# A nanobody against a Polymorphobacter monooxygenase

The target is an antibiotic biosynthesis monooxygenase from Polymorphobacter. The site spans helices and neighboring strands, and is rich in methionine, phenylalanine and aliphatic residues, with some charged side chains alongside.

Target sequence: MIIIIARAEVDPEALEIVEAAMAKMMRATWEEPGCISYSMAVEDRERGIISVVERWEDEAAIKRHFAMPHMAIFNAAVAGHGRSMDAKMYDAANERALPA

Starting nanobody (VHH, 116 residues): QVQLVESGGGLVQPRGSLRLSCAASGFLVEFVDMSWYRQAPGKEREMVSTISLEDDETNYSDSVKGRFTISRDNAKNTVYLHMNSLKPEDTAVYYCNAVLMFVTPWGQGTQVTVSS

A model of the two together, with the target as the first chain:
């Protein structure tokens, strides 16, 4: 399993456009083979901070995701509104319950 | 910290060759469509070449087709532009580019000068 943790900064005045694009992107991504979970949310509206957490079965699923038509639609919808982004991938194994 | 850093430019004689490098950090070039652009003095920035994330499909502008080759090395996270049969009209600042979610990074560019 692969986990992606990302954080993006966008123009706060564009958040309505960005949020609409994020919602469409998430709904399409949830239907992809190999997507375990996919979440994009506004963390800080005043600063325009977006938090992203993704879980994928493997790298092949991630590579297909970046090639999907809904990725191109998302990129076009948010073009010019992004200021920065940081993303990291982690190999994860041995999922278990939280300690009580 | 998405970043692209171009290198390998310089002064070269006509019909010479150069290899440009574009080192990426903060993302993997394997997962992204990558492009080279150039901008000559007093002209608009123009597309030179692209390489697709799937199957490494390549495209070239008519002005460079048959002379330039784009490639990528996923292990080094680097994209190359191999330039052969260089002409004075190839003189420009060369930029690499990627379209990511939220951002479209550009480097500072690398100067290529072909002497007359």
């Amino acid at each position: 399993m692969i986990i992606i943790i990302a954080r993006a900064e966008v123009d706060p005045e564009a958040l309505e456009i960005v949020e609409a694009a994020m919602a469409k992107m998430m709904r399409a991504t949830w239907e992809e083979p190999g997507c375990i979970s996919y979440s994009m949310a506004v963390e800080d509206r005043e600063r325009g901070i977006i938090s992203v957490v993704e879980r994928w079965e493997d790298e092949a699923a991630i590579k297909r995701h970046f090639a999907m038509p809904h990725m191109a639609i998302f990129n076009a919808a948010v073009a010019g509104h992004g200021r920065s982004m940081d993303a990291k991938m982690y190999d994860a194994a041995n999922e278990r319950a939280l300690p009580a | 910290q998405v970043q692209l850093v171009e290198s390998g430019g310089g002064l070269v004689q006509p019909r010479g060759s150069l290899r440009l490098s574009c080192a990426a950090s903060g993302f993997l070039v394997e997962f992204v469509d990558m492009s080279w652009y150039r901008q000559a003095p007093g002209k608009e920035r123009e597309m030179v070449s692209t390489i697709s994330l799937e199957d490494d499909e390549t495209n070239y502008s008519d002005s460079v087709k048959g002379r330039f080759t784009i490639s990528r090395d996923n292990a080094k996270n680097t994209v190359y532009l191999h330039m052969n049969s260089l002409k004075p009209e190839d003189t420009a600042v060369y930029y690499c580019n990627a379209v990511l979610m939220f951002v479209t990074p550009w480097g500072q560019g690398t100067q290529v000068t072909v002497s007359s």

Every structure and binding effect described here is computed, and nothing has been measured. Numbering is sequential along each chain rather than by an antibody scheme.

In the starting model, CDR3 sets F102 among target A8, V10, M40, I50 and F74. Beside it, binder M101 meets target M71 and F74, while binder L100 and V103 lie against the strand carrying target M85. CDR1 and CDR2 face the target helix bearing K63, F66 and A67. All changes are in the binder, and each variant is built on the running best and compared with it.

## CDR1 and the strand beside CDR3

E30G is predicted to be tolerated. The glutamate forms a salt bridge with target K63, which glycine only grazes, and binder F31 gains a contact with target E59. Either the salt bridge contributes little or the new contact offsets its loss. The starting design remains the running best.

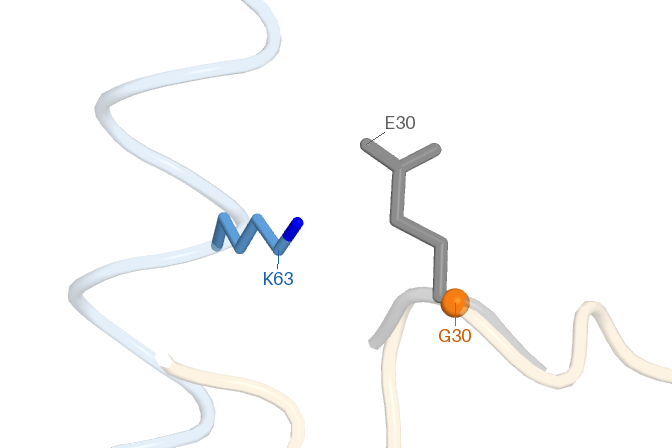
E30G beside target K63, with the old side chain in gray, the new residue in orange and the target in blue. The close-ups each come from a single predicted structure, whose polar contacts are dashed; the text counts only contacts that most of the models share.

L28I+L53A+L100Y+V103T is predicted to be severely damaging. Beforehand, binder L28 brushes target M89, L53 rests on target F66, L100 on target M85, and V103 on target S84 and M85. Afterward the nanobody cannot be placed reliably, so there are no new contacts to read and no single change to blame.

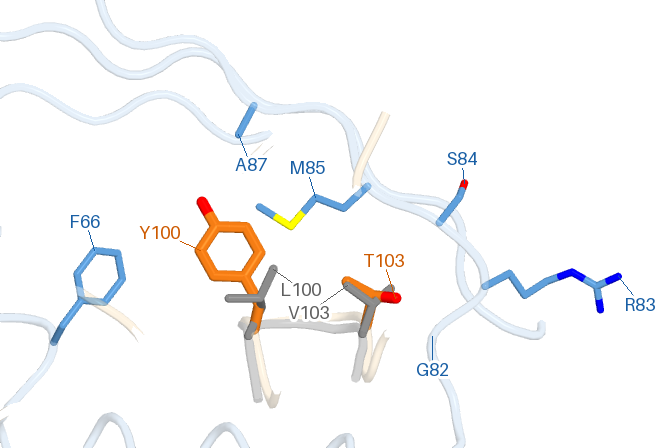
V103T and L100Y, shown with target F66, G82 through M85, and A87.

For L28T+E30G+V103I+T104S, the prediction is neutral, and the changes are not kept. Binder T28, G30 and S104 make no lasting contact. I103 keeps target S84 and M85 and extends to G82 and R83; binder F31 gains target E59, while framework V2 loses target M85. The added packing may simply balance the losses.

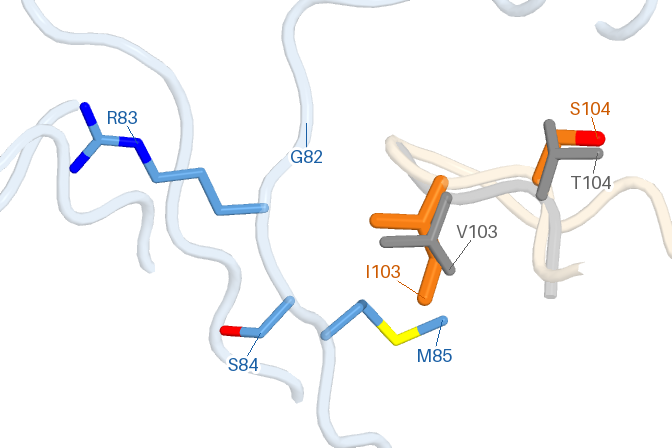
V103I and T104S with target G82, R83, S84 and M85.

## CDR2 at the helix

E54Y is predicted to be tolerated, without benefit. The glutamate lies against target A67, and tyrosine reaches target R64 as well, while binder V2 loses target M85. Covering more of the helix here brings no net gain.

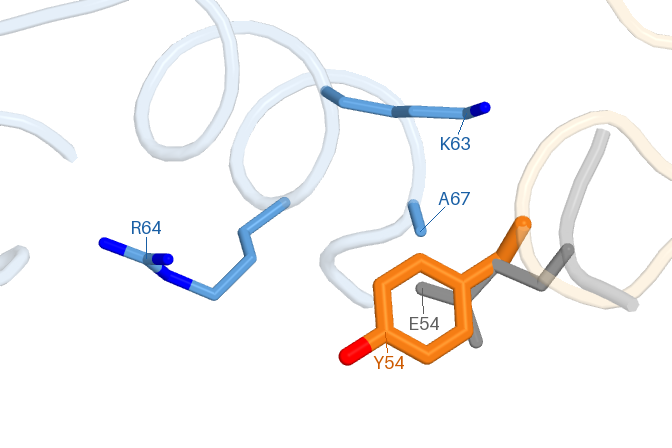
E54Y near target K63, R64 and A67.

E54L is likewise predicted to be tolerated. Leucine keeps the contact with target A67, and binder V2 again leaves target M85. With acidic, aromatic and aliphatic residues faring alike, position 54 appears permissive. The starting design is still the running best.

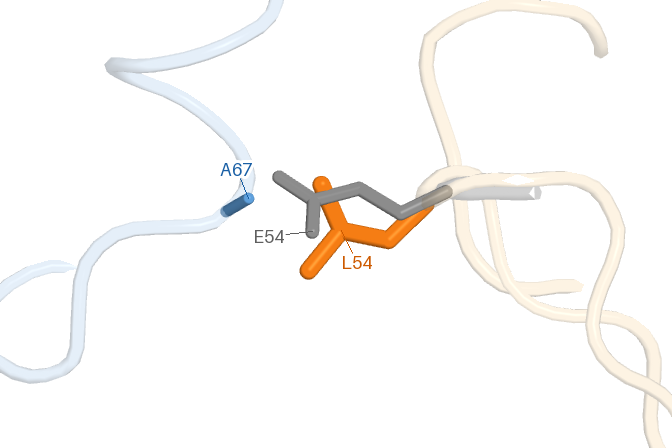
E54L next to target A67.

## CDR3 along the target strand

V103S is predicted to be severely damaging. Valine rests against target S84 and M85, whereas the serine variant has no dependable binding arrangement. Serine is smaller and polar, so the likely cost is the nonpolar cover that valine gives this strand. That makes V103T a suspect in the earlier combination, though it is never tested alone.

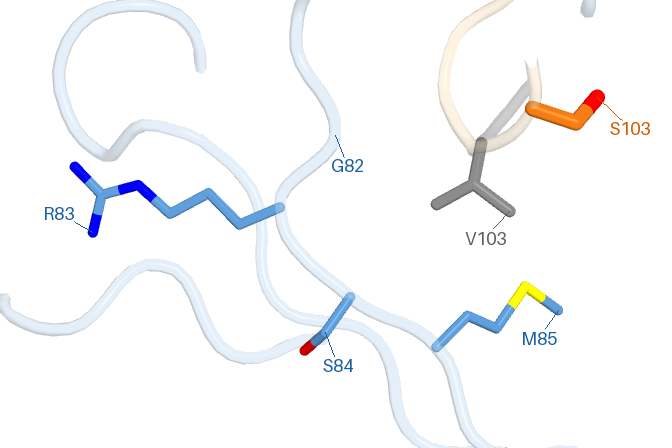
V103S with the target segment from G82 to M85.

On its own, V103I is predicted to be tolerated. Isoleucine adds target G82 and R83 to valine's contacts, and binder V2 loses target M85. Both residues are hydrophobic and beta-branched, which probably explains why either suits the strand. The longer reach does not displace the running best.

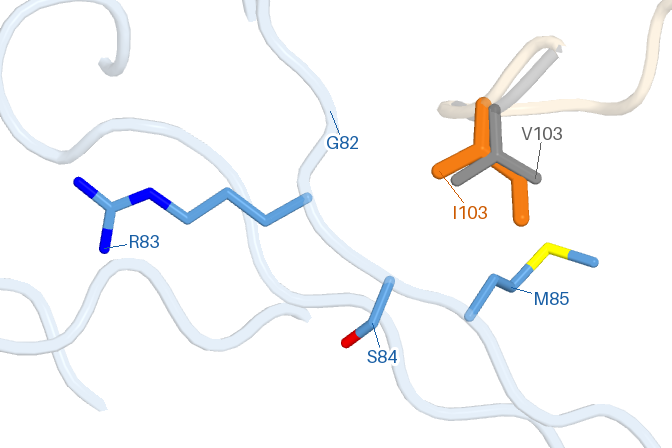
V103I alongside target G82, R83, S84 and M85.

## The phenylalanines of CDR1 and CDR3

F31H is predicted to be damaging. Phenylalanine spans target K63, F66 and M89, but histidine retains only F66, and binder E30 now sits near the similarly charged target E59. A smaller, more polar ring seems to fill this patch poorly, and repulsion between the acids may add to the cost.

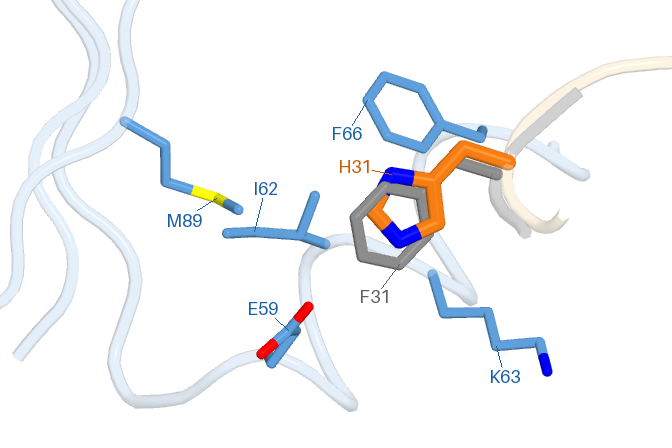
F31H among target E59, I62, K63, F66 and M89.

With F102L, the predicted damage is severe. The original ring contacts target A8, V10, M40, I50 and F74, an entirely hydrophobic set drawn from strands and a helix. Leucine yields no trustworthy model of the complex. Hydrophobicity alone is apparently insufficient, and the pocket probably needs the ring's size or flat shape. Both phenylalanines stay.

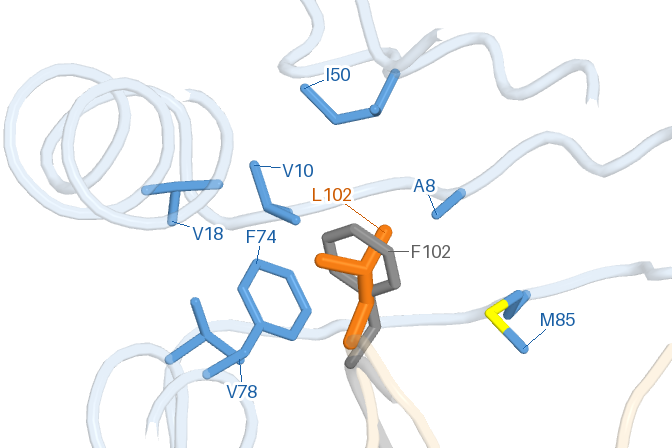
F102L with target A8, V10, V18, I50, F74, V78 and M85.

## The loops between helix and strand

E54Y+D55G+M101P+V103I is predicted to be advantageous and becomes the running best. Where methionine meets target M71 and F74, P101 meets target F66 and M71. I103 covers target G82, S84 and M85, Y54 only skims target R64 and A67, and position 55 remains free of steady contact. In CDR1, F31 gains target E59 and V32 gains target F66.

Proline restricts the backbone and may hold CDR3 in a shape that lets CDR1 settle against the helix. E54Y and V103I are each neutral alone, which points toward M101P, D55G or a joint effect, but this variant cannot separate them. All four changes are carried forward.

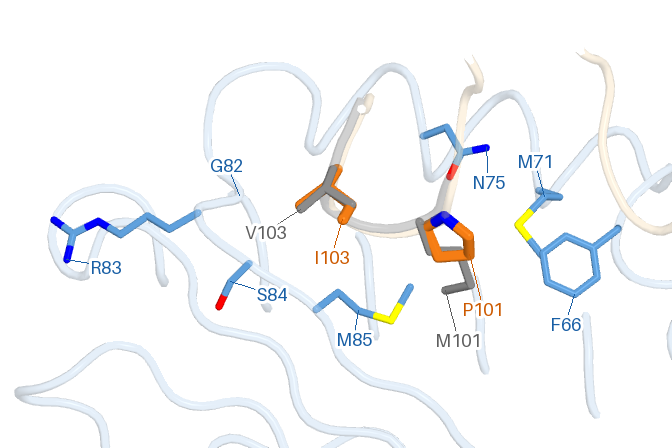
M101P and V103I with target F66, M71, N75 and G82 through M85.

On this new background, E30Y+V32M+F102H+I103Y is predicted to be severely damaging. The complex is no longer modelled with confidence. The changes affect a glancing contact with target K63, the packing on target F66, the hydrophobic pocket and the strand. A polar histidine in the pocket is a plausible cause, given the sensitivity of binder F102, but the three enlarged side chains could also crowd the interface.

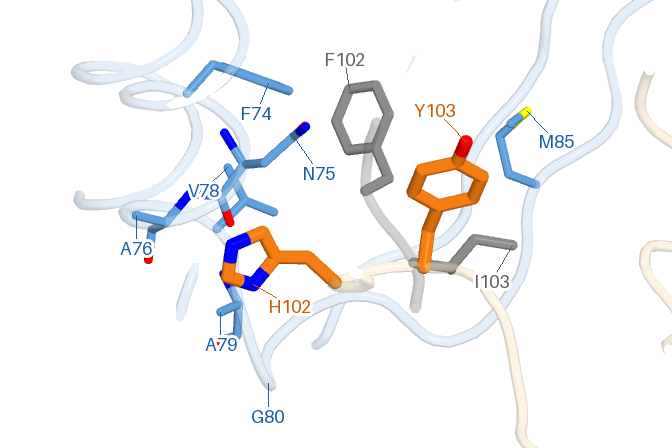
F102H and I103Y, laid onto the earlier design's pose, with target residues including F74, N75, V78 and M85.

The single change I103D is also predicted to be severely damaging. Isoleucine's contacts with target G82, S84 and M85 give way to an uncertain placement of the whole nanobody. Burying a carboxylate against methionine should be costly, and the result agrees with V103S in suggesting that this position needs a nonpolar side chain.

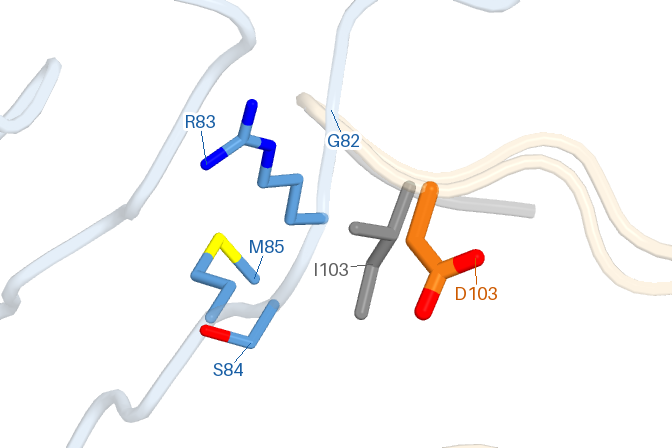
I103D beside target G82, R83, S84 and M85.

## The helix face and its surroundings

G26R+E30D+L53Y+L100I is predicted to be strongly damaging, although the nanobody still has a defined position. Binder R26 replaces a faint touch on target A87 with a salt bridge to target D86, but also approaches the positive target K88. Y53 trades leucine's contact with target K63 for packing and a backbone hydrogen bond at target F66, keeping A67. Binder D30 still grazes target K63, and I100 still meets target M85.

Charge repulsion or the larger ring may outweigh the new polar bonds, but the contacts do not clearly account for so large a loss.

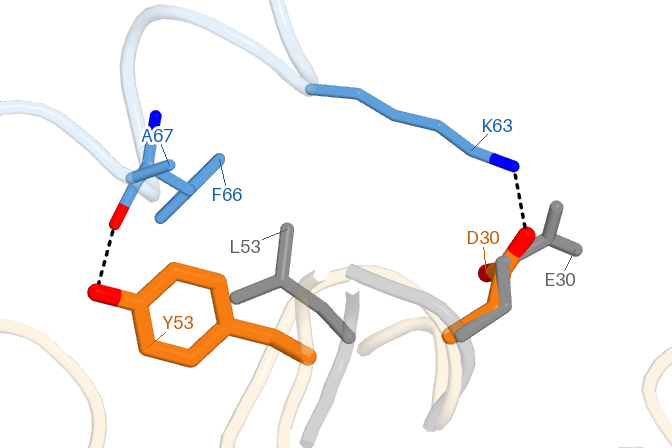
L53Y and E30D with target K63, F66 and A67.

L53F alone is predicted to be damaging. In the running best, leucine lies against target K63 and A67. Phenylalanine keeps both and adds target F66, but binder V32 loses its own contact with that residue. The ring may be displacing CDR1 from the helix, so leucine stays.

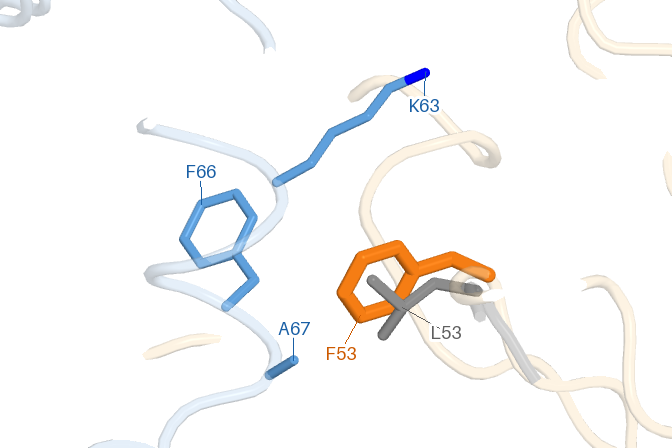
L53F against target K63, F66 and A67.

Severe damage is predicted for F31M+L53M+V99L+I103N, which leaves no reliable bound orientation. Before the changes, binder F31 touches target E59, I62, F66 and M89, L53 sits on the helix, V99 meets target N75, and I103 covers the strand. Losing the ring at 31 and making 103 polar both echo damaging single changes, though neither is isolated here.

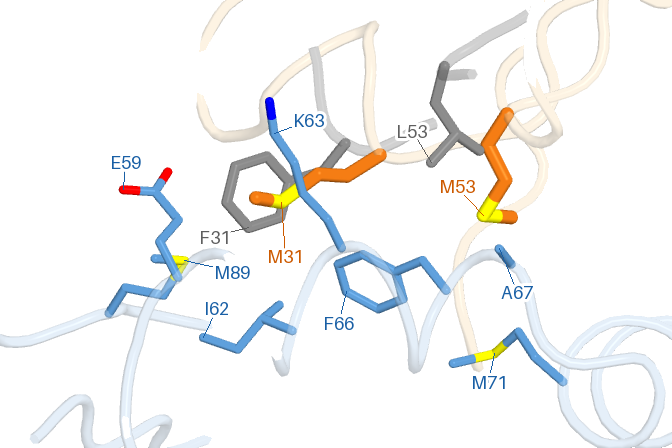
F31M and L53M with target E59, I62, K63, F66, A67, M71 and M89.

F31E+L53E+V99I+I103W, at the same positions, is predicted to be severely damaging too. Again the new contacts cannot be assigned with confidence. Two acids replace hydrophobic residues facing a helix that carries target E59, and tryptophan may be too bulky for the space beside target M85. Any of these could contribute, and the effect of V99I is unknown.

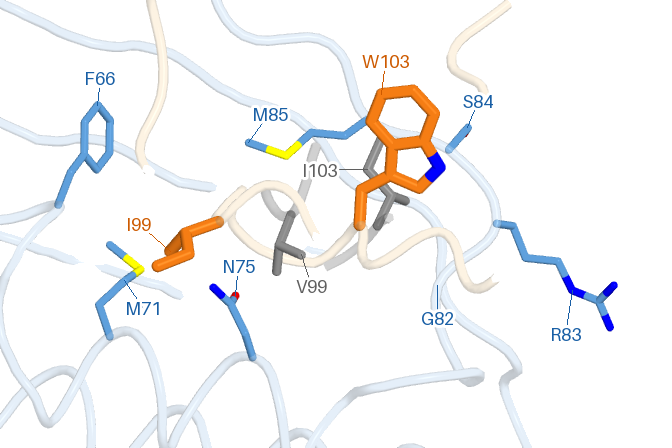
I103W and V99I with target F66, M71, N75 and G82 through M85.

## Within CDR3 and CDR2

P101L is predicted to be damaging. Leucine keeps target M71, gives up F66, and reaches F74 and M85, much like the original methionine. Binder F102 gains target M85, but L100 loses it, and binder V32 loses target F66. This variant isolates position 101 and shows that proline is preferred to leucine on this background, plausibly because it organizes the neighboring contacts. Proline is retained.

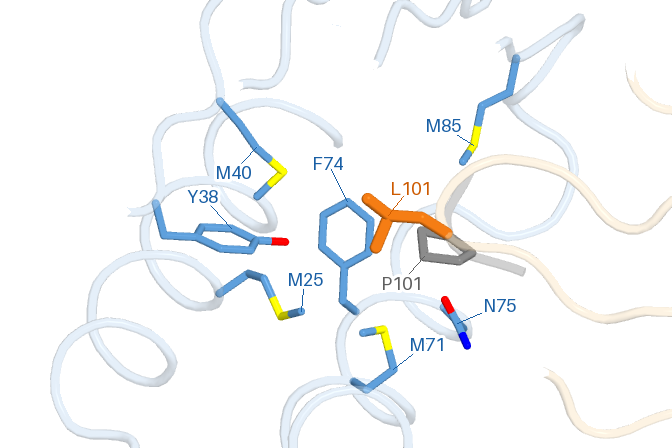
P101L amid target residues including M40, M71, F74, N75 and M85.

S52N is predicted to be advantageous and is kept. Neither serine nor asparagine makes a persistent contact with the target, so direct contacts do not explain the gain. An effect on the shape of CDR2 is possible, but remains conjecture.

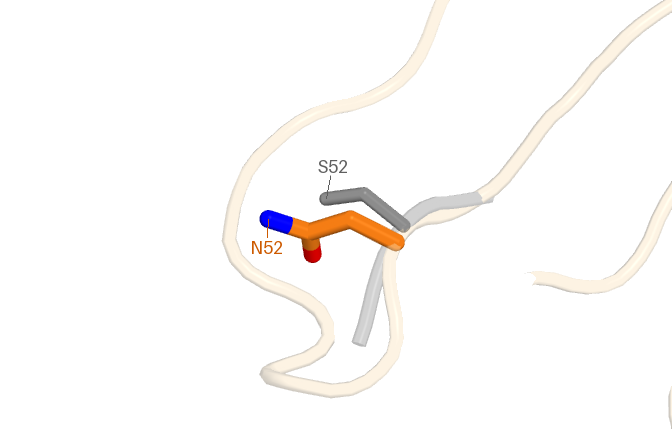
S52N, with no target residue near enough to be drawn.

## The assembled interface

The best design overall is S52N+E54Y+D55G+M101P+V103I. It is predicted to be far better than the start, and its interface is modelled with moderate confidence.

Final sequence: QVQLVESGGGLVQPRGSLRLSCAASGFLVEFVDMSWYRQAPGKEREMVSTINLYGDETNYSDSVKGRFTISRDNAKNTVYLHMNSLKPEDTAVYYCNAVLPFITPWGQGTQVTVSS

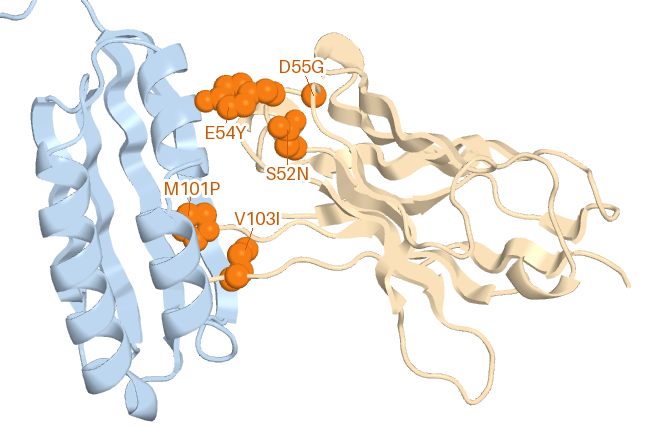
The whole final complex, with the target in pale blue, the binder in pale orange and side chains that differ from the start as orange spheres.

The predictions favor a hydrophobic interface carried by binder positions 31, 102 and 103. Phenylalanine is preferred at 102, in the pocket formed by target A8, V10, M40, I50 and F74, and at 31, against target I62, F66 and M89. Position 103 calls for valine or isoleucine along target S84 and M85. In support, the predictions favor proline at 101 near target F66 and M71, leucine at 53 on the helix, and asparagine at 52, despite its lack of direct contact.

Binder position 54 accepts varied chemistry, and the salt bridge from binder E30 appears dispensable in the starting design. The changes to avoid are small polar or charged residues at 103, smaller replacements for either phenylalanine, and an aromatic ring at 53. Extra contacts alone do not reliably improve predicted binding, and a side chain that gains one while displacing a neighbor can leave the design worse.